Interviewer: The target is a winged helix-turn-helix transcriptional regulator from Cryptosporangium: MSSEETAPTAVASLSGELAAHLHDVSRQLRAAAHAEVNLVPLPDSERDVLRFVAGHPGASVSAVGRELRMKSSNVSAAVRSLVARGLMIRAADPNDRRIARLTLTDQAHCDLERLQHSWDAHLDAALSRLEPGYRESLEGAVPALRALVQALRER

The starting design is a 69-residue minibinder: SEEEDELAAHDDIVFIAAERRAKKLLKEIRENGPSNPDRNLKAIFYSFLAADMSGDSSLFEEVLDALAQ

Computed backbone of the complex, before any changes:
């Protein structure tokens, strides 16, 4: 009886520690990113438009408005600001000049690539400093995370 | 901490980069299977970073799903 009731407390403590450590890894990756790029806060509308175009190169202004549920005038205002910041290119569709197509600038791509390279380098360096048993434990945790997701799916 | 909260407030390009990298790794996992441990760990960490910054865990859940295939 008593042993069964003490086990749930140990599990809850483990999950709390795991969450804290994952957030700490996220903080370290964010800190590394600040060293690589000039980070300027964006209004929510500009961030959302930039994010969508990064994932959908060549998107039209109308497609952005439809997917983000934004009026075309608000999309156009966000695009003008992003162009002024050097993050976005607006170009006429070669087959229909009334359509504006949106892509990221070469500089924006360069910033994203520097972040990816920096994060990969930081993680690789940190992993190389781990005791070999810990690295193996991290690699082995992937199947356990897969099993946990299956268990949580409620089938 | 308050310093860590301030860093999060300025992270728009960082979030986009994390999401973009995680989506690329997710695509590779779906196409090639989860046989590369380094790729799998990076996909987990970058998708978790994106979820942590946005409050939207959908990409993180997709990554875990793909690793469960």
């Amino acid at each position: 009886m008593s042993s069964e009731e003490t086990a749930p407390t140990a599990v809850a403590s483990l999950s709390g520690e795991l969450a804290a450590h994952l957030h700490d890894v996220s903080r370290q990756l964010r800190a590394a990113a600040h060293a690589e790029v000039n980070l300027v806060p964006l209004p929510d509308s500009e961030r959302d438009v930039l994010r969508f175009v990064a994932g959908h190169p060549g998107a039209s202004v109308s497609a952005v408005g439809r997917e983000l549920r934004m009026k075309s005038s608000n999309v156009s205002a966000a695009v003008r600001s992003l162009v002024a910041r050097g993050l976005m290119i607006r170009a006429a569709d070669p087959n229909d000049r009334r359509i504006a197509r949106l892509t990221l600038t070469d500089q924006a791509h360069c910033d994203l690539e520097r972040l990816q390279h920096s994060w990969d380098a930081h993680l690789d360096a940190a992993l190389s400093r781990l005791e070999p048993g810990y690295r193996e434990s991290l690699e082995g945790a992937v199947p356990a995370l897969r099993a946990l997701v299956q268990a949580l799916r409620e089938r | 901490s308050e310093e860590e909260d301030e860093l999060a407030a300025h992270d728009d390009i960082v979030f986009i980069a994390a999401e973009r990298r995680a989506k690329k790794l997710l695509k590779e996992i779906r196409e090639n299977g989860p046989s590369n441990p380094d790729r799998n760990l990076k996909a987990i960490f970058y998708s978790f970073l994106a979820a942590d910054m946005s409050g939207d865990s959908s990409l993180f859940e997709e990554v875990l799903d793909a690793l469960a295939q």

Where do they meet?

Designer: Binder helices 2 and 3 cover a hydrophobic surface that includes target Leu29, Trp119 and Leu123, bordered by charged residues such as Arg30, Arg51, Asp120 and Asp124. Binder helices 1 and 4 add flanking contacts. All structures and outcomes here are computed, with no experimental backing.

Interviewer: Taking that design as the baseline, does E4Y+D11Q+E19Y hold the target more firmly?

Designer: No, less firmly, by prediction. Binder Asp11 and Glu19 lose their salt bridges to target Arg30 and Arg51, although Gln11 still hydrogen-bonds to Arg30. Lost charge pairing may be responsible, but no substitution is isolated.

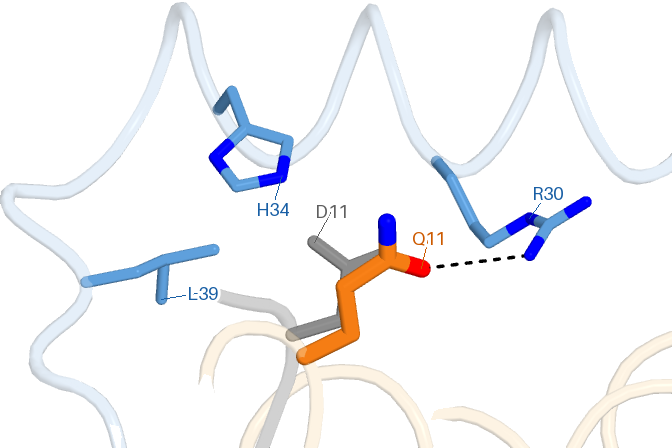
D11Q near target Arg30, His34 and Leu39, with the old side chain gray, the new orange and target residues blue. Only one of the repeated predictions is pictured each time, with dashes for its possible hydrogen bonds; a bond that most other predictions lack is treated as absent in the text.

Interviewer: Does I16V make the association less stable?

Designer: No, predicted stability is about the same. Valine preserves the packing against target Leu50 and Arg51 and also meets Leu112. The baseline keeps isoleucine.

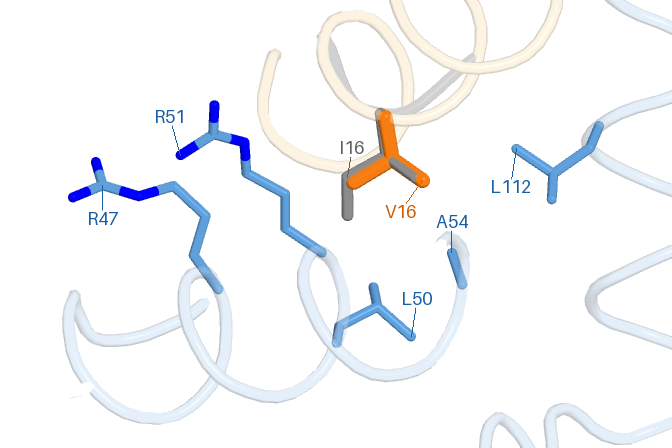
I16V beside target Leu50, Arg51 and Leu112.

Interviewer: Would ordering L7H+I16R+D52W give me a better binder?

Designer: No, a far worse one is predicted. The original residues contact target His34, Leu50, Arg51 and His23, but the mutant cannot be placed reliably. Repulsion between binder Arg16 and target Arg51 is only one possibility.

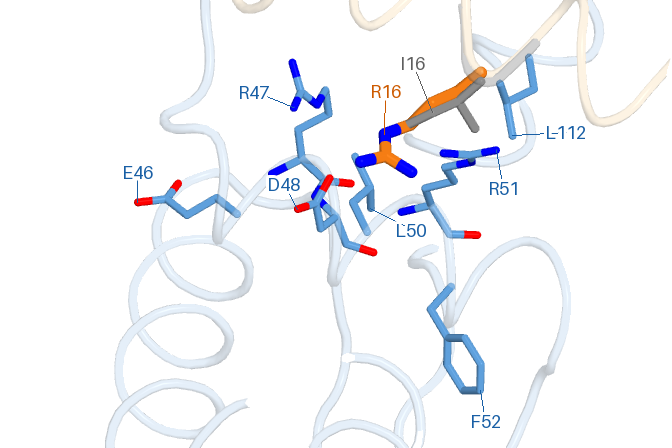
I16R overlaid on the earlier pose, near target Arg47, Leu50 and Arg51.

Interviewer: Is E4F a gain-of-affinity substitution?

Designer: No, computed affinity is essentially unchanged. Binder Glu4 only grazes target Arg27, and phenylalanine finds no lasting partner. Binder Asp12 loses its salt bridge to target Arg47 without evident cost.

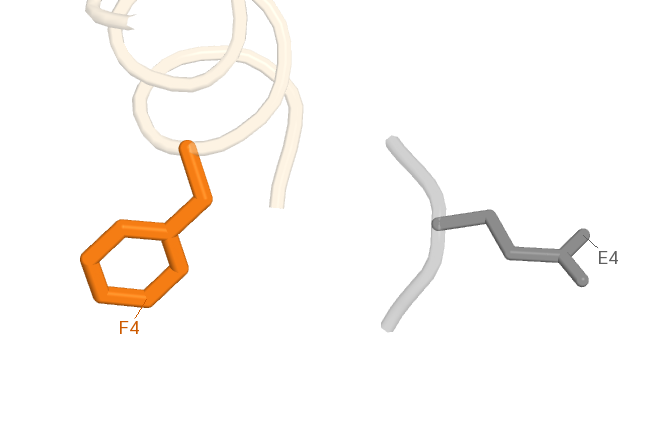
E4F with the old binder overlaid on the new pose and no target residue close enough to draw.

Interviewer: Is the F45Y mutant stronger or weaker than the baseline?

Designer: Weaker, in the model. Both rings rest against target Val25 and Leu123, but contacts elsewhere with target His23, Leu29 and Arg47 disappear. The added hydroxyl probably suits this nonpolar patch poorly.

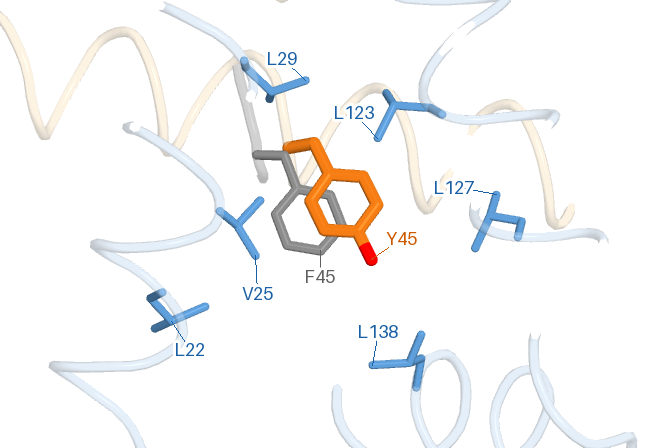
F45Y among target Leu22, Val25 and Leu123.

Interviewer: Can R20Q be regarded as beneficial?

Designer: Yes, the predicted gain is large, and this becomes the baseline. Binder Arg20 lies against target Leu112, whereas glutamine only brushes Ala54, Leu112 and Gln116. Meanwhile, binder Ala17 gains a backbone hydrogen bond to target Gln116, and binder Phe45 reaches target Leu22. A shorter, neutral side chain may let the helices settle better.

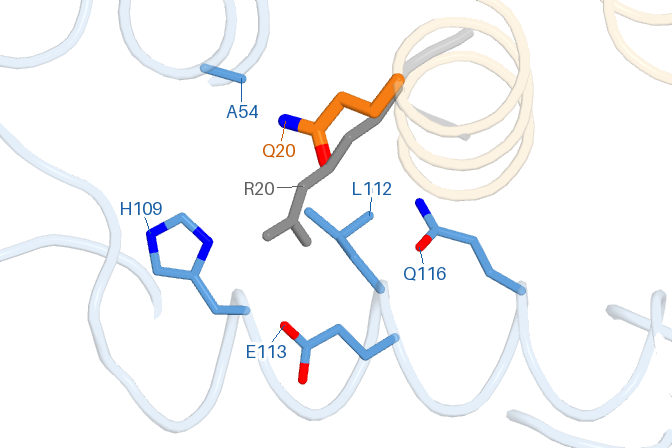
R20Q near target Ala54, Leu112 and Gln116.

Interviewer: With D11S, does the binder hold on more firmly?

Designer: No, about as firmly, by prediction. Serine gives up aspartate's salt bridge to target Arg30 and hydrogen bond to His34, and merely skims Arg47. Those bonds appear dispensable.

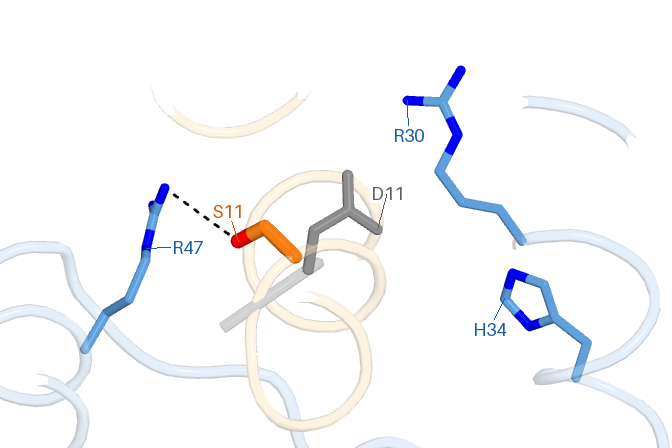
D11S near target Arg30, His34 and Arg47.

Interviewer: Does K42I destabilize the association?

Designer: Yes, modelled stability falls sharply. Binder Lys42 lies against target Asp120 and forms a salt bridge with Asp124. Isoleucine touches target Leu123 instead, and several other contacts rearrange. This acidic patch seems to need a positive partner.

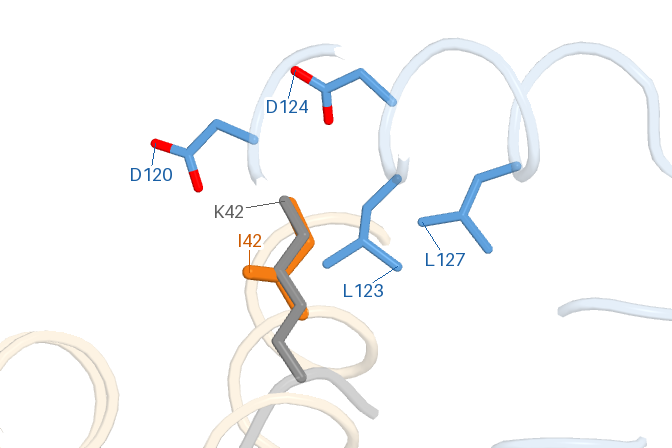
K42I beside target Asp120, Leu123 and Asp124.

Interviewer: Would V14W give me a better binder?

Designer: No, expect a worse one. Binder Val14 fits against target Ala33 and Trp119. Tryptophan keeps the latter contact and reaches target Arg30 and Leu115, but binder helix 3 loses packing on target Leu22 and Leu29. The extra bulk may displace it.

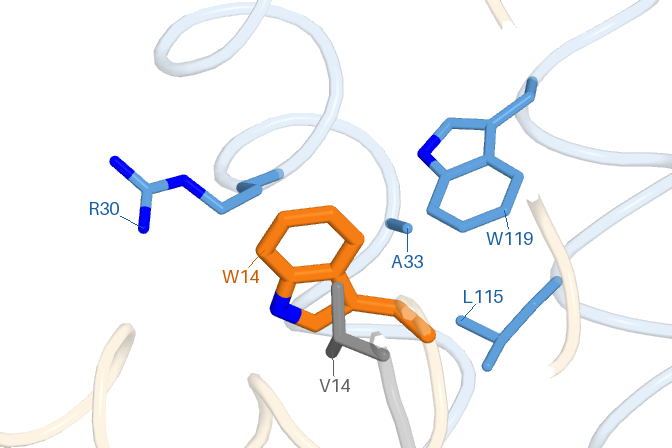
V14W among target Arg30, Ala33, Leu115 and Trp119.

Interviewer: Does D11N+F15L+D52E gain affinity?

Designer: Yes, predicted affinity improves, and all three enter the baseline. Binder Glu52 keeps aspartate's hydrogen bond to target His23, adding another to Ser26 and a salt bridge to Arg30. Binder Asn11 lets go of target Arg30 and His34, while binder Leu15 stays against target Arg51. Glutamate's longer reach is a plausible cause, though not isolated.

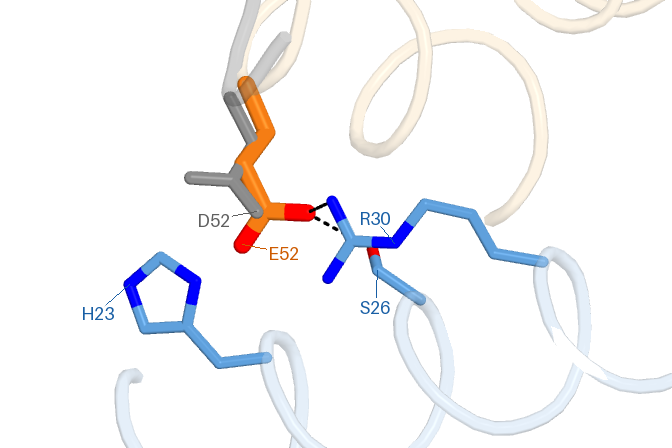
D52E beside target His23, Ser26 and Arg30.

Interviewer: Is N11R+R21V+K42V stronger or weaker?

Designer: Far weaker, by prediction, with no dependable bound arrangement. Valines cannot replace the salt bridges from binder Arg21 and Lys42 to target Asp120 and Asp124. That agrees with K42I, although binder Arg11 could also contribute.

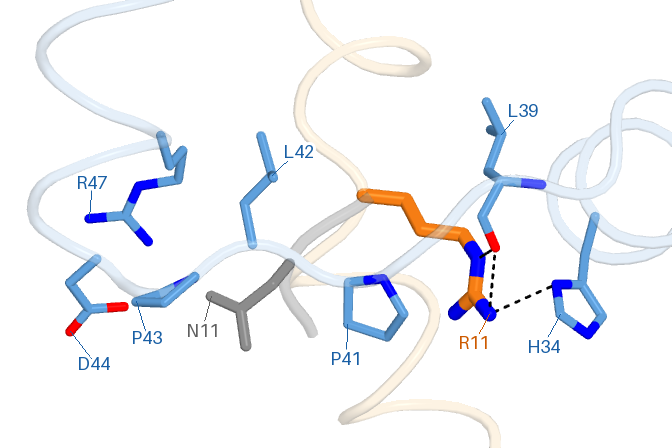
N11R near target His34, Asp44 and Arg47.

Interviewer: Is L15M+D38V+F48Y beneficial for engaging the target?

Designer: No, it is inconsequential in the model. Binder Met15 and Tyr48 maintain contact with target Arg51 and Leu22, respectively. Replacing binder Asp38 removes both a like charge near target Asp124 and a salt bridge to Arg135, effects that may cancel.

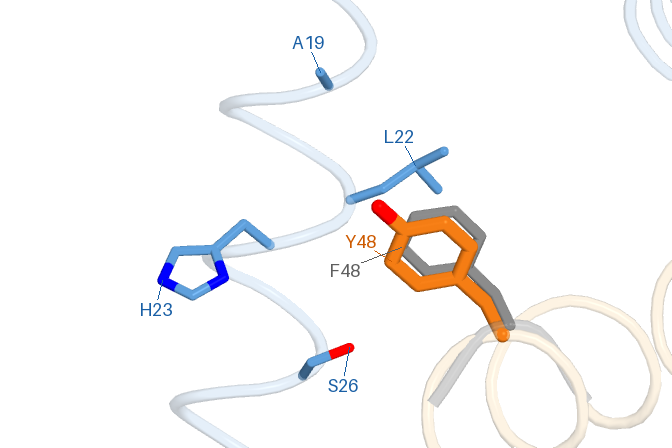
F48Y near target Leu22, His23 and Ser26.

Interviewer: Does N11D+D38I+F45L tighten the hold?

Designer: No, the predicted hold is similar. Binder Asp11 regains target Arg30 and His34, and binder Ile38 trades charged neighbors for target Leu127. Binder Leu45 loses target Leu22 but still covers Val25 and Leu123, suggesting that another nonpolar side chain can serve there.

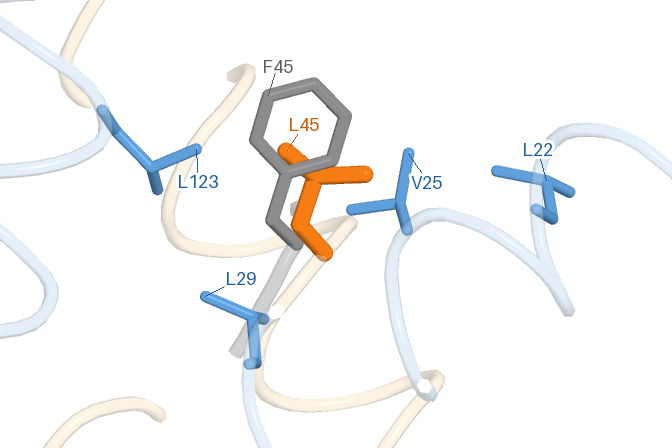
F45L among target Leu22, Val25 and Leu123.

Interviewer: Does I16Y+A18R+F45Y make the complex less stable?

Designer: Yes, far less, by prediction, and its geometry is uncertain. F45Y is already unfavorable alone. Enlarging binder Ile16 beside target Leu50, or binder Ala18 against target Trp119, may add crowding.

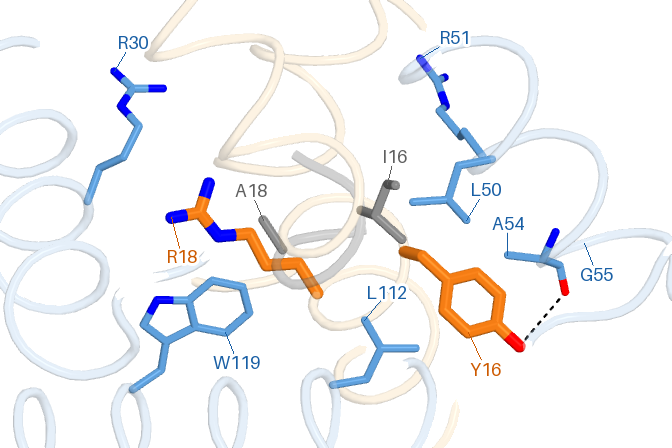
I16Y+A18R near target Leu50, Arg51 and Trp119.

Interviewer: Would ordering L7Y+I16L+S54E get me something better?

Designer: No, expect an equivalent binder. Its residue 7 moves from target Pro41 to Asp44, its Leu16 adds target Ala54 to the existing packing, and its Glu54 forms a salt bridge with target Arg51. The contacts do not explain why nothing is gained.

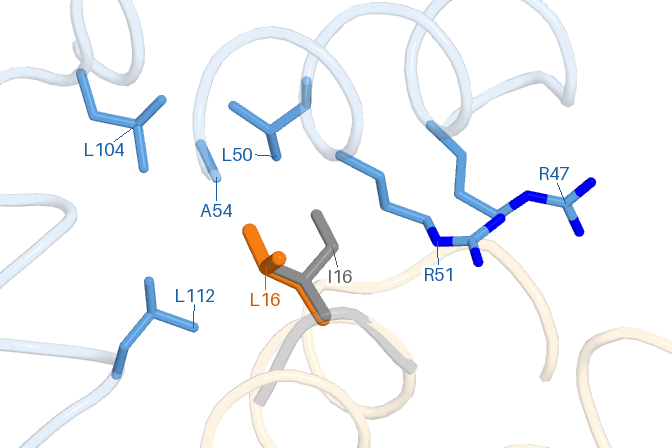
I16L among target Leu50, Arg51, Ala54 and Leu112.

Interviewer: Does A17H raise affinity?

Designer: No, computed affinity drops steeply. Binder Ala17 nestles against target Leu115 and Trp119, with its backbone bonded to Gln116. The mutant has no trustworthy placement, probably because a histidine ring cannot fit there.

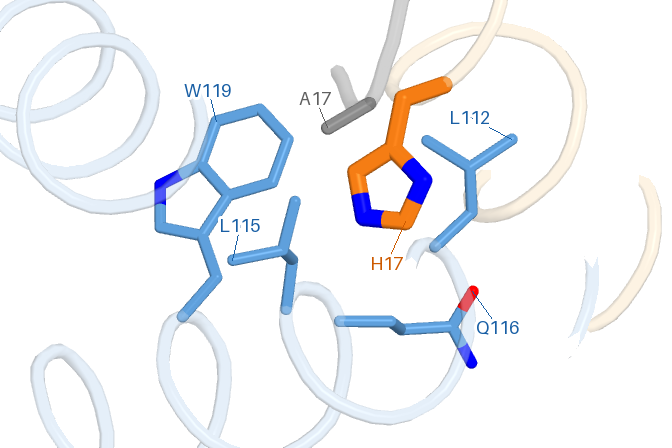
A17H beside target Leu115, Gln116 and Trp119.

Interviewer: Is D65E stronger or weaker than the baseline?

Designer: Neither, as modelled. Binder Asp65 pairs with target Arg146 and Arg153, while glutamate pairs with and leans on Arg146 alone. Either acid seems adequate.

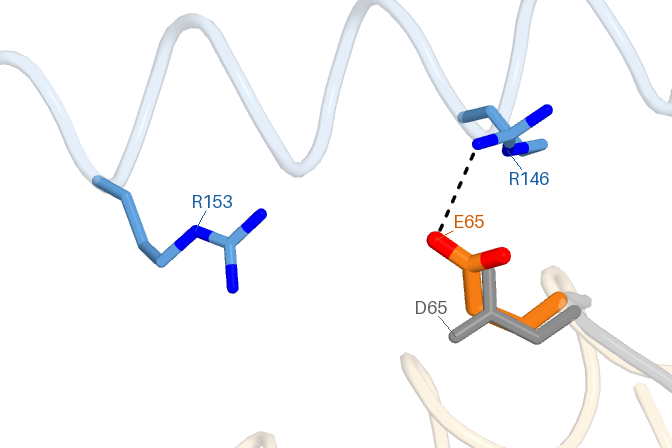
D65E beside target Arg146 and Arg153.

Interviewer: Can Q20N+R21V+F48Y be considered beneficial?

Designer: No, it is predicted to be highly detrimental. In this baseline, binder Gln20 and the Ala17 backbone both hydrogen-bond to target Gln116. The mutant loses both bonds, plus the salt bridge from binder Arg21 to target Asp120. Binder Tyr48 still meets target Leu22 and is tolerated in another combination, so suspicion falls on positions 20 and 21.

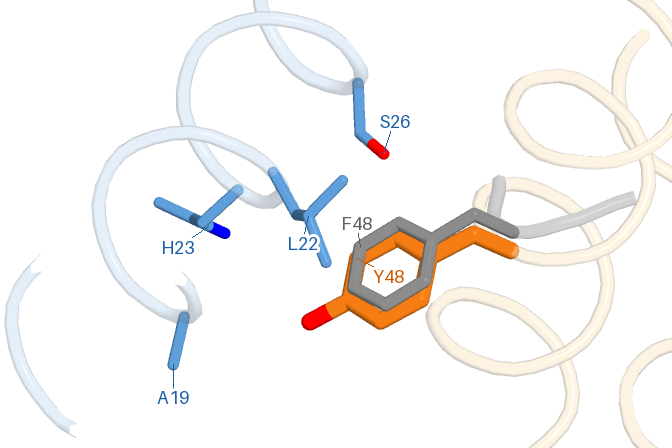
F48Y beside target Ala19, Leu22, His23 and Ser26.

Interviewer: Which design ranks best overall?

Designer: The one carrying D11N+F15L+R20Q+D52E, with a confidently modelled interface and far better predicted binding than the start: SEEEDELAAHNDIVLIAAEQRAKKLLKEIRENGPSNPDRNLKAIFYSFLAAEMSGDSSLFEEVLDALAQ

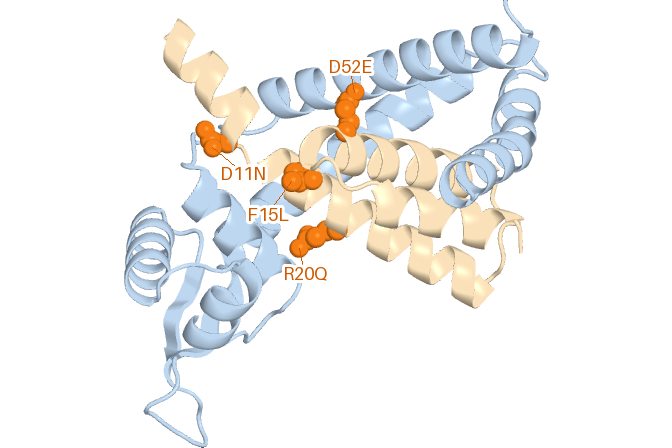
The final complex, with the target pale blue, the binder pale orange and side chains that differ from the start as orange spheres.

Interviewer: What does this target want from a binder?

Designer: The predictions favor compact side chains facing target Trp119, namely binder Val14, Ala17 and probably Ala18. Binder position 16 accepts branched hydrophobic residues. On binder helix 3, Tyr46, Leu49 and a nonpolar residue 45 cover the surface around target Val25, Leu29 and Leu123.

Around that core, they favor binder Gln20 beside target Gln116, and binder Lys42 and probably Arg21 opposite target Asp124 and Asp120. Binder Glu52 appears well suited to target His23, Ser26 and Arg30, while binder positions 4, 11 and 65 allow some latitude. The predictions argue against bulk at binder positions 14 and 17, arginine at 20, tyrosine at 45, and removing the positive charges that face the target's acidic patch.